A nanobody interface on a Paracoccaceae carrier domain

The target is a carrier domain-containing protein from Paracoccaceae, and the sequence used may represent a single domain of it.

Target sequence: MTALIETELFQFLRAQVVQRSRAPAERVTPDAKLSDLGMQSIDAVLLCGEIEDRFEVEIDPSEIFEHETVGDFAQSVLGRLAA

Starting nanobody: QVQLVESGGGLVQPGGSLRLSCAASGFIFSISVMAWFRQAPGKEREGVSWLRIRGDRKTYVDSVKDRFTISRHNANNTVYLQMNMLKPEDTAIYYCAAYRLYYDGGSVSYEEYWGQGTQVTVSS

The site on the target is mostly helical. A hydrophobic patch of I42, V45 and L46 is accompanied by Q19, R20 and the acidic D43, E50, E52, D53 and D60. The starting binder covers the patch with V33 of CDR1, W50 of CDR2, and Y99, L101 and Y110 of CDR3, while its CDR2 arginines face target E52 and D53. Numbering is sequential along each chain and follows no antibody scheme.

All structures and binding outcomes here are computed predictions, not measurements. Each step applies swaps to the baseline, the best binder so far.

1. The first step is R54K/V108G. In CDR2, R54 forms a salt bridge with target D53; in CDR3, V108 rests against target Q19 and R20 and shares a backbone hydrogen bond with Q19. The pair is annotated as neutral for predicted affinity, and the baseline stands. K54 keeps the bridge, G108 only grazes target Q19, and binder R57, K65 and Y110 lose contacts. Lysine plausibly supplies the charge needed, but the contacts do not explain why the losses cost so little.

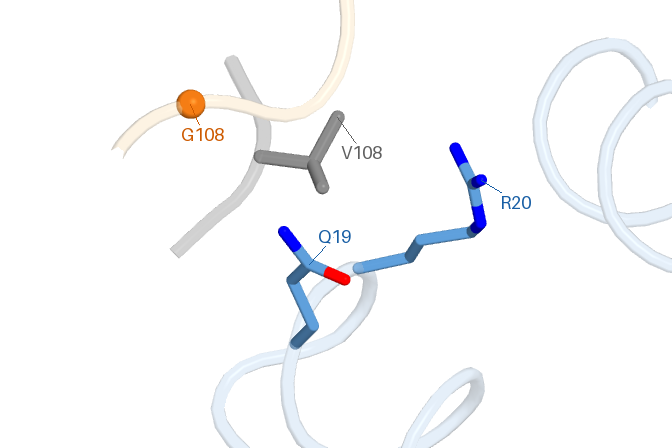
V108G beside target Q19 and R20, with the old side chain gray, the new one orange and target residues blue. Dashes in these pictures mark polar contacts in a single prediction; the description keeps to bonds found in a majority of the models.

2. G55R/L101E alters a CDR2 glycine with no steady target contact and a CDR3 leucine lying against target L46. Due to these swaps, the predicted interaction is reinforced, and both enter the baseline. R55 forms a salt bridge with target D53, while E101 pairs with target R20 and still touches L46, despite the like charge of E50 nearby. Binder R52 gains a bridge to target E50, and Y110 trades its hydrogen bond with target Q40 for bonds to R20 and D43. Better charge complementarity is the likely reason, though neither swap is isolated.

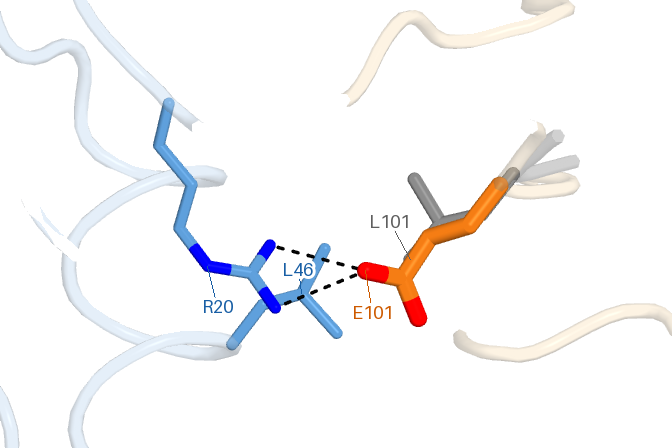
L101E shown with target R20 and L46.

3. Y99V/Y103H replaces two CDR3 tyrosines, the first set against target I42 and the second just brushing Q19. In the computational screen, the pair is predicted to weaken binding greatly and is not kept. No reliable pose emerges, so new contacts cannot be read. Valine may be too short to replace the ring at 99, although the histidine could also contribute.

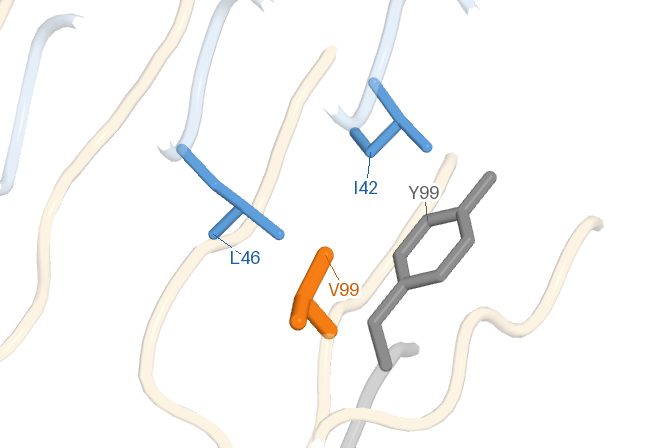
Y99V shown with target I42 and L46.

4. S107Q/Y110D also falls in CDR3. S107 scarcely meets target Q19, whereas Y110 covers target I42, D43 and L46 and hydrogen-bonds to R20 and D43. This variant's binding is predicted to be weaker than that of the baseline, which is retained. Q107 makes only glancing contacts, D110 sits near target D43, and binder R57 loses its hydrogen bond to the backbone of target I59. Lost aromatic packing and repulsion between carboxylates probably outweigh some new packing by CDR2.

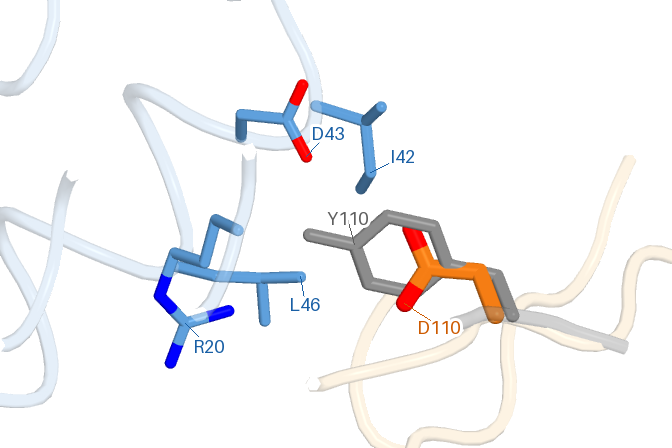
Y110D among target R20, I42, D43 and L46.

5. R55G/E101R removes the arginine paired with target D53 and reverses the charge that meets target R20 and L46. The computed verdict is an equivalent binder, so the baseline is unchanged. The pose shifts: G55 has no steady contact, and R101 bridges to target E50, which binder R52 gives up. Position 101 apparently can use either charge, because partners of both signs lie within reach, and the new bridge may offset those lost.

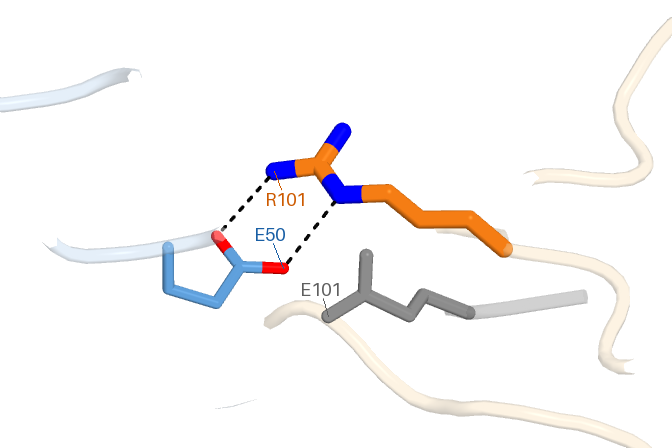
E101R and target E50, with the old binder laid onto the new pose.

6. Y99T/E101D shortens both the tyrosine on target I42 and the glutamate at target R20 and L46. The modelled complex is likely much looser than with the baseline, and the swaps are dropped. The binder cannot be placed with confidence. Aspartate might reach target R20 poorly, but the feature shared with step 3 is removal of binder Y99.

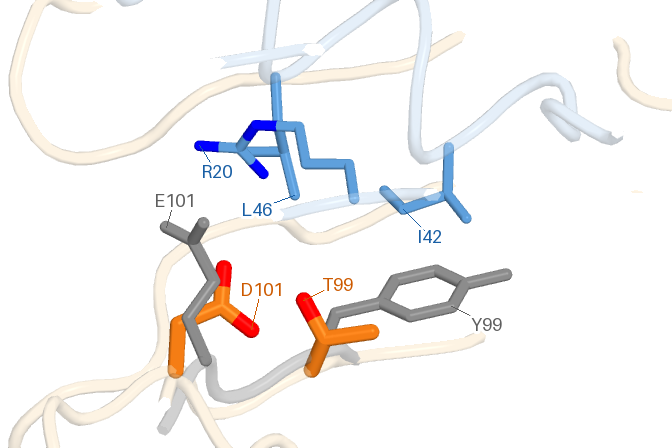
E101D and Y99T with target R20, I42 and L46, the variant laid onto the earlier design's pose.

7. V33N/Y99L changes the CDR1 valine that touches target I42 and L46, together with the tyrosine that also meets I42. The predicted annotation is strongly affinity-reducing, and neither swap is kept. No dependable pose is found. Asparagine would bring a polar amide onto a hydrophobic surface, and leucine may lack the shape of the ring; either could be responsible.

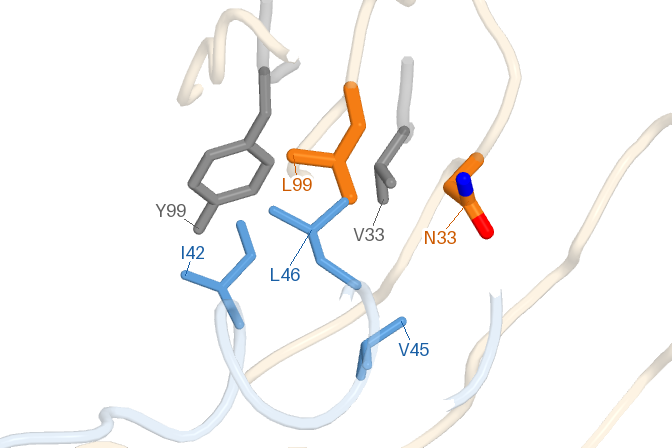
Y99L and V33N with target I42, V45 and L46.

8. R52K/Y110I spans CDR2 and CDR3. R52 lies on target G49, hydrogen-bonds to its backbone and bridges to E50 and D53, while Y110 combines packing on the patch with bonds to target R20 and D43. Due to these swaps, the modelled interaction is undermined, and the baseline stays. K52 retains only packing against target G49, and I110 only packing against target I42 and L46. The lost polar contacts suggest that preserving charge at 52 and hydrophobicity at 110 is not enough.

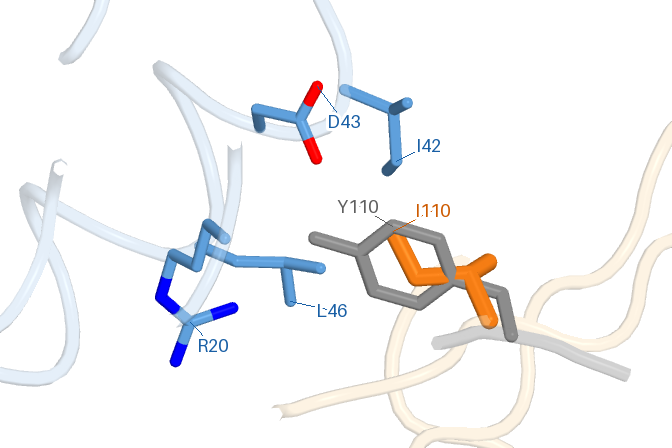
Y110I among target R20, I42, D43 and L46.

9. V33E/R57K alters the valine on target I42 and L46 and a CDR2 arginine that bridges to target E52 and hydrogen-bonds to the I59 backbone. The screen predicts much weaker binding, and the variant is set aside. Without a trustworthy pose the cause is uncertain, but burying a carboxylate against hydrophobic residues is generally costly, and lysine may not reproduce arginine's bonding geometry.

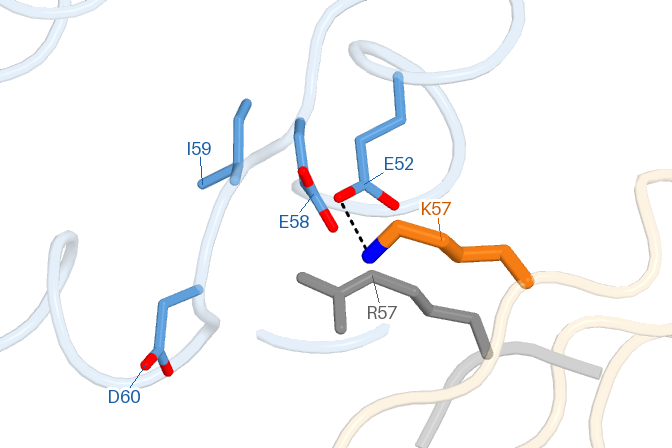
R57K with target E52, E58, I59 and D60.

10. R57K/Y99S combines the same swap, at the contact with target E52 and I59, with replacement of the ring on target I42. Binding of this variant is computed to be far weaker than that of the baseline, which remains. Its placement is again unresolved. The result fits a need for binder Y99, but R57K also appears in step 9, so the two effects cannot be separated.

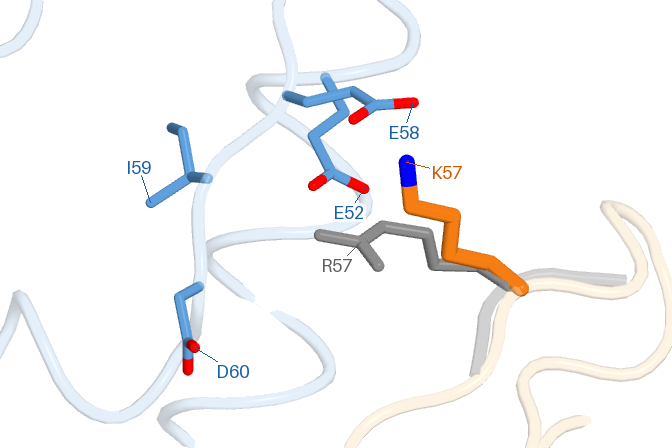
R57K with target E52, E58, I59 and D60, the variant laid onto the earlier design's pose.

11. R55L/S107L puts leucine in place of the arginine paired with target D53 and the serine grazing target Q19. The predicted verdict is an impaired binder, which is not carried forward. L55 still touches target D53 but cannot form a salt bridge, L107 rests against target R22, and binder R57 loses its bond to target I59. Nonpolar contact with charged residues seems a poor exchange for the polar interactions lost.

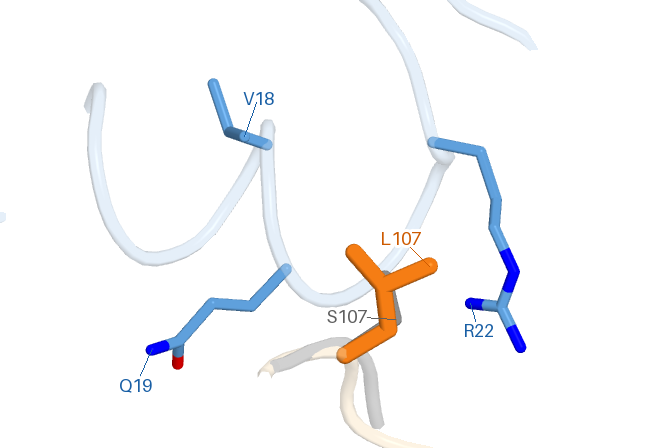
S107L beside target V18, Q19 and R22.

12. Y99R/Y110L replaces both tyrosines that meet target I42, the second of which also contacts target R20, D43 and L46. The resulting complex is expected to be far looser than with the baseline, and the swaps are discarded. No convincing pose is obtained. A charge beside the hydrophobic patch and the loss of the Y110 hydroxyl are both plausible causes.

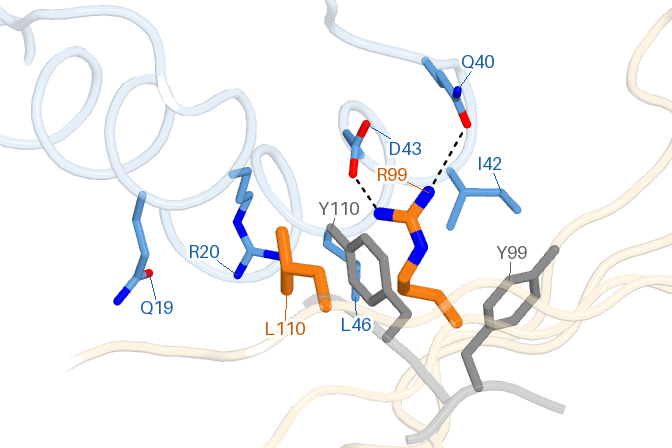
Y110L and Y99R with target Q19, R20, Q40, I42, D43 and L46.

13. W50S/R54H changes the CDR2 tryptophan on target V45 and the arginine that leans on and pairs with target D53. It is annotated as sharply reducing predicted affinity, leaving the baseline in place. The binding geometry is undetermined. Serine would leave most of the indole's space empty, and a largely neutral histidine would probably pair less well with aspartate.

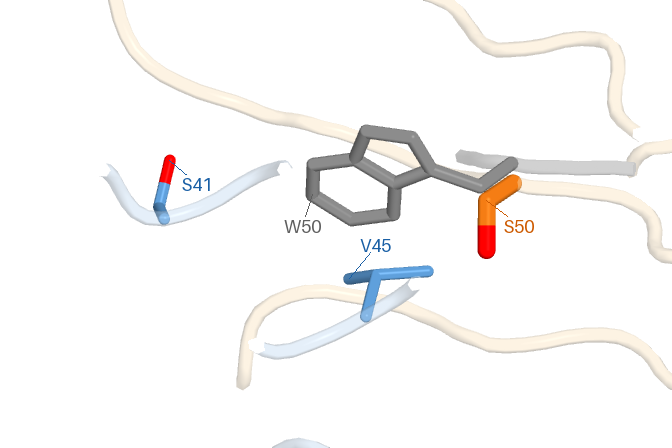
W50S beside target S41 and V45.

14. S32A/S107G trims two serines, one in CDR1 skimming target L46 and one in CDR3 skimming target Q19. Due to these swaps, the predicted interaction is reinforced, and the variant becomes the baseline. A32 and G107 themselves make only faint contact, but binder D104 gains a salt bridge to target R22. Glycine may let CDR3 settle closer to that arginine, although a contribution from alanine cannot be excluded.

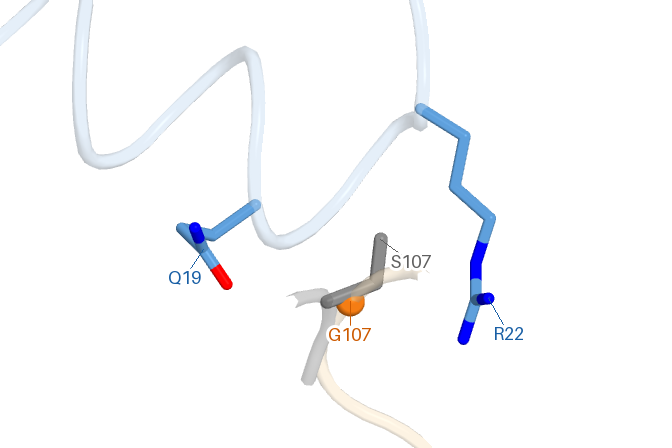
S107G beside target Q19 and R22.

15. R54P/E101L replaces the arginine at target D53 and the glutamate at target R20 and L46. In the screen, the pair is predicted to weaken binding severely and is not retained. There is no credible pose to inspect. Neither new side chain can form a salt bridge, and since the starting binder accommodates L101, distortion of CDR2 by proline is a reasonable further suspect.

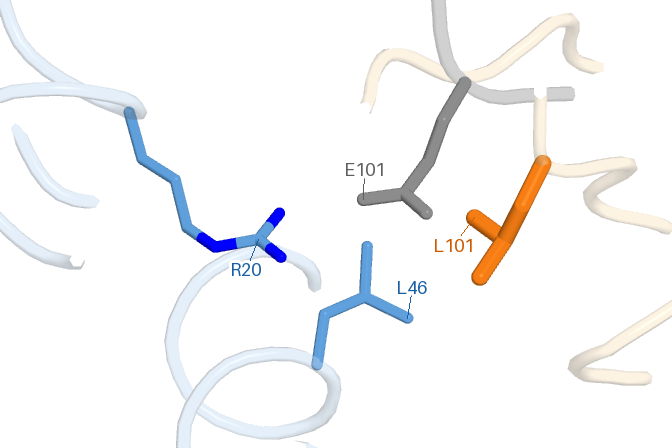
E101L shown with target R20 and L46.

16. F29S/R54K alters a CDR1 phenylalanine with no persistent target contact and, again, the arginine on target D53. This variant's predicted binding is stronger than that of the baseline, which it replaces. S29 makes no steady contact, K54 preserves the packing and salt bridge, and binder R52 recovers its hydrogen bond to the target G49 backbone. A subtle loop adjustment is possible, but the contacts explain little, and R54K is also part of the neutral pair in step 1.

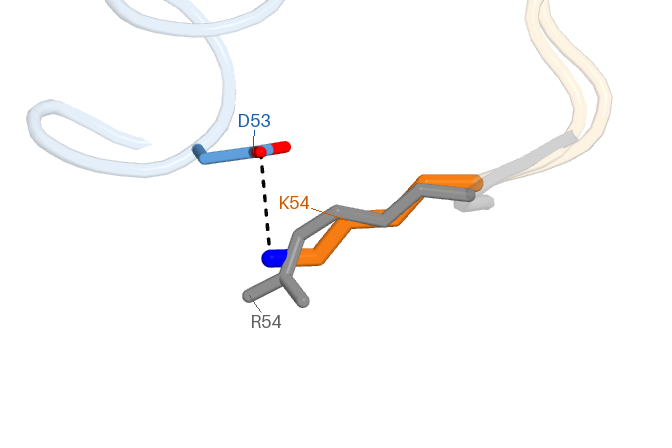
R54K beside target D53.

17. W50L/V108E changes the tryptophan on target S41 and V45 and the valine that lies against target Q19 and R20, its backbone bonded to Q19 and R22. The computed verdict is a greatly impaired binder, and the baseline holds. L50 touches target S41, I42 and V45. E108 bridges to target R20 but approaches E50 and lacks the former backbone bonds, while binder R52 and S109 lose polar contacts. The new bridge apparently cannot repay this disruption, to which either swap may contribute.

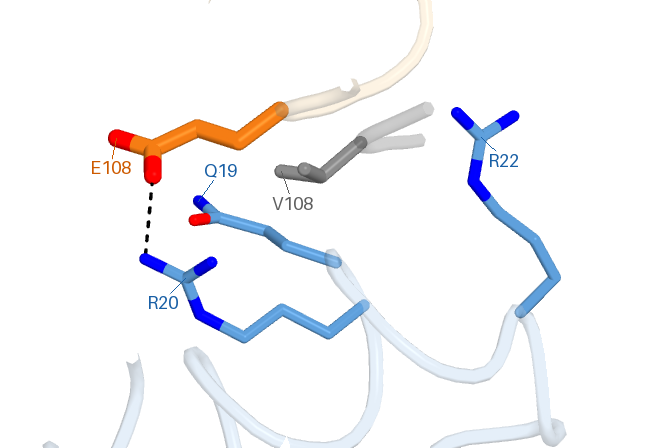
V108E with target Q19, R20 and R22.

The best design is that of step 16, which carries F29S/S32A/R54K/G55R/L101E/S107G. It is predicted to bind far better than the starting nanobody, with moderate confidence in the modelled interface.

Final nanobody: QVQLVESGGGLVQPGGSLRLSCAASGFISSIAVMAWFRQAPGKEREGVSWLRIKRDRKTYVDSVKDRFTISRHNANNTVYLQMNMLKPEDTAIYYCAAYREYYDGGGVSYEEYWGQGTQVTVSS

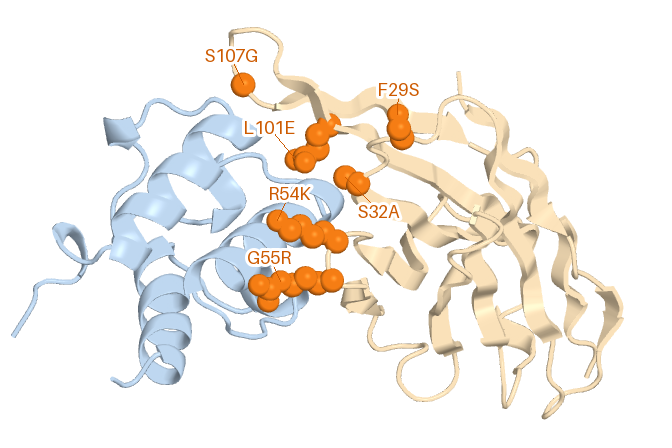
The whole final complex, with the target pale blue, the binder pale orange and side chains that differ from the start as orange spheres.

The predictions favor a hydrophobic centre, with binder V33, W50, Y99 and Y110 covering target I42, V45 and L46. Tyrosine seems to suit position 110 because it also hydrogen-bonds to target R20 and D43. Every variant that replaces one of these binder residues fares worse, although each carries a second swap, so their individual importance is inferred.

Around that centre, the predictions favor matched charges. A basic CDR2 faces target E50, E52 and D53, with arginine at 52, 55 and 57 and either lysine or arginine at 54, while framework K65 pairs with target D60. In CDR3, E101 and D104 meet target R20 and R22 respectively, though arginine at 101 can use target E50 in a shifted pose. Glycine at 107 and valine at 108 accompany a loop that hydrogen-bonds to target Q19 and R22. On this evidence, the changes to avoid are shrinking the central aromatics, placing polar or charged groups on the hydrophobic patch, stripping positive charge from CDR2 without compensation, and gaining a salt bridge at the expense of backbone hydrogen bonds.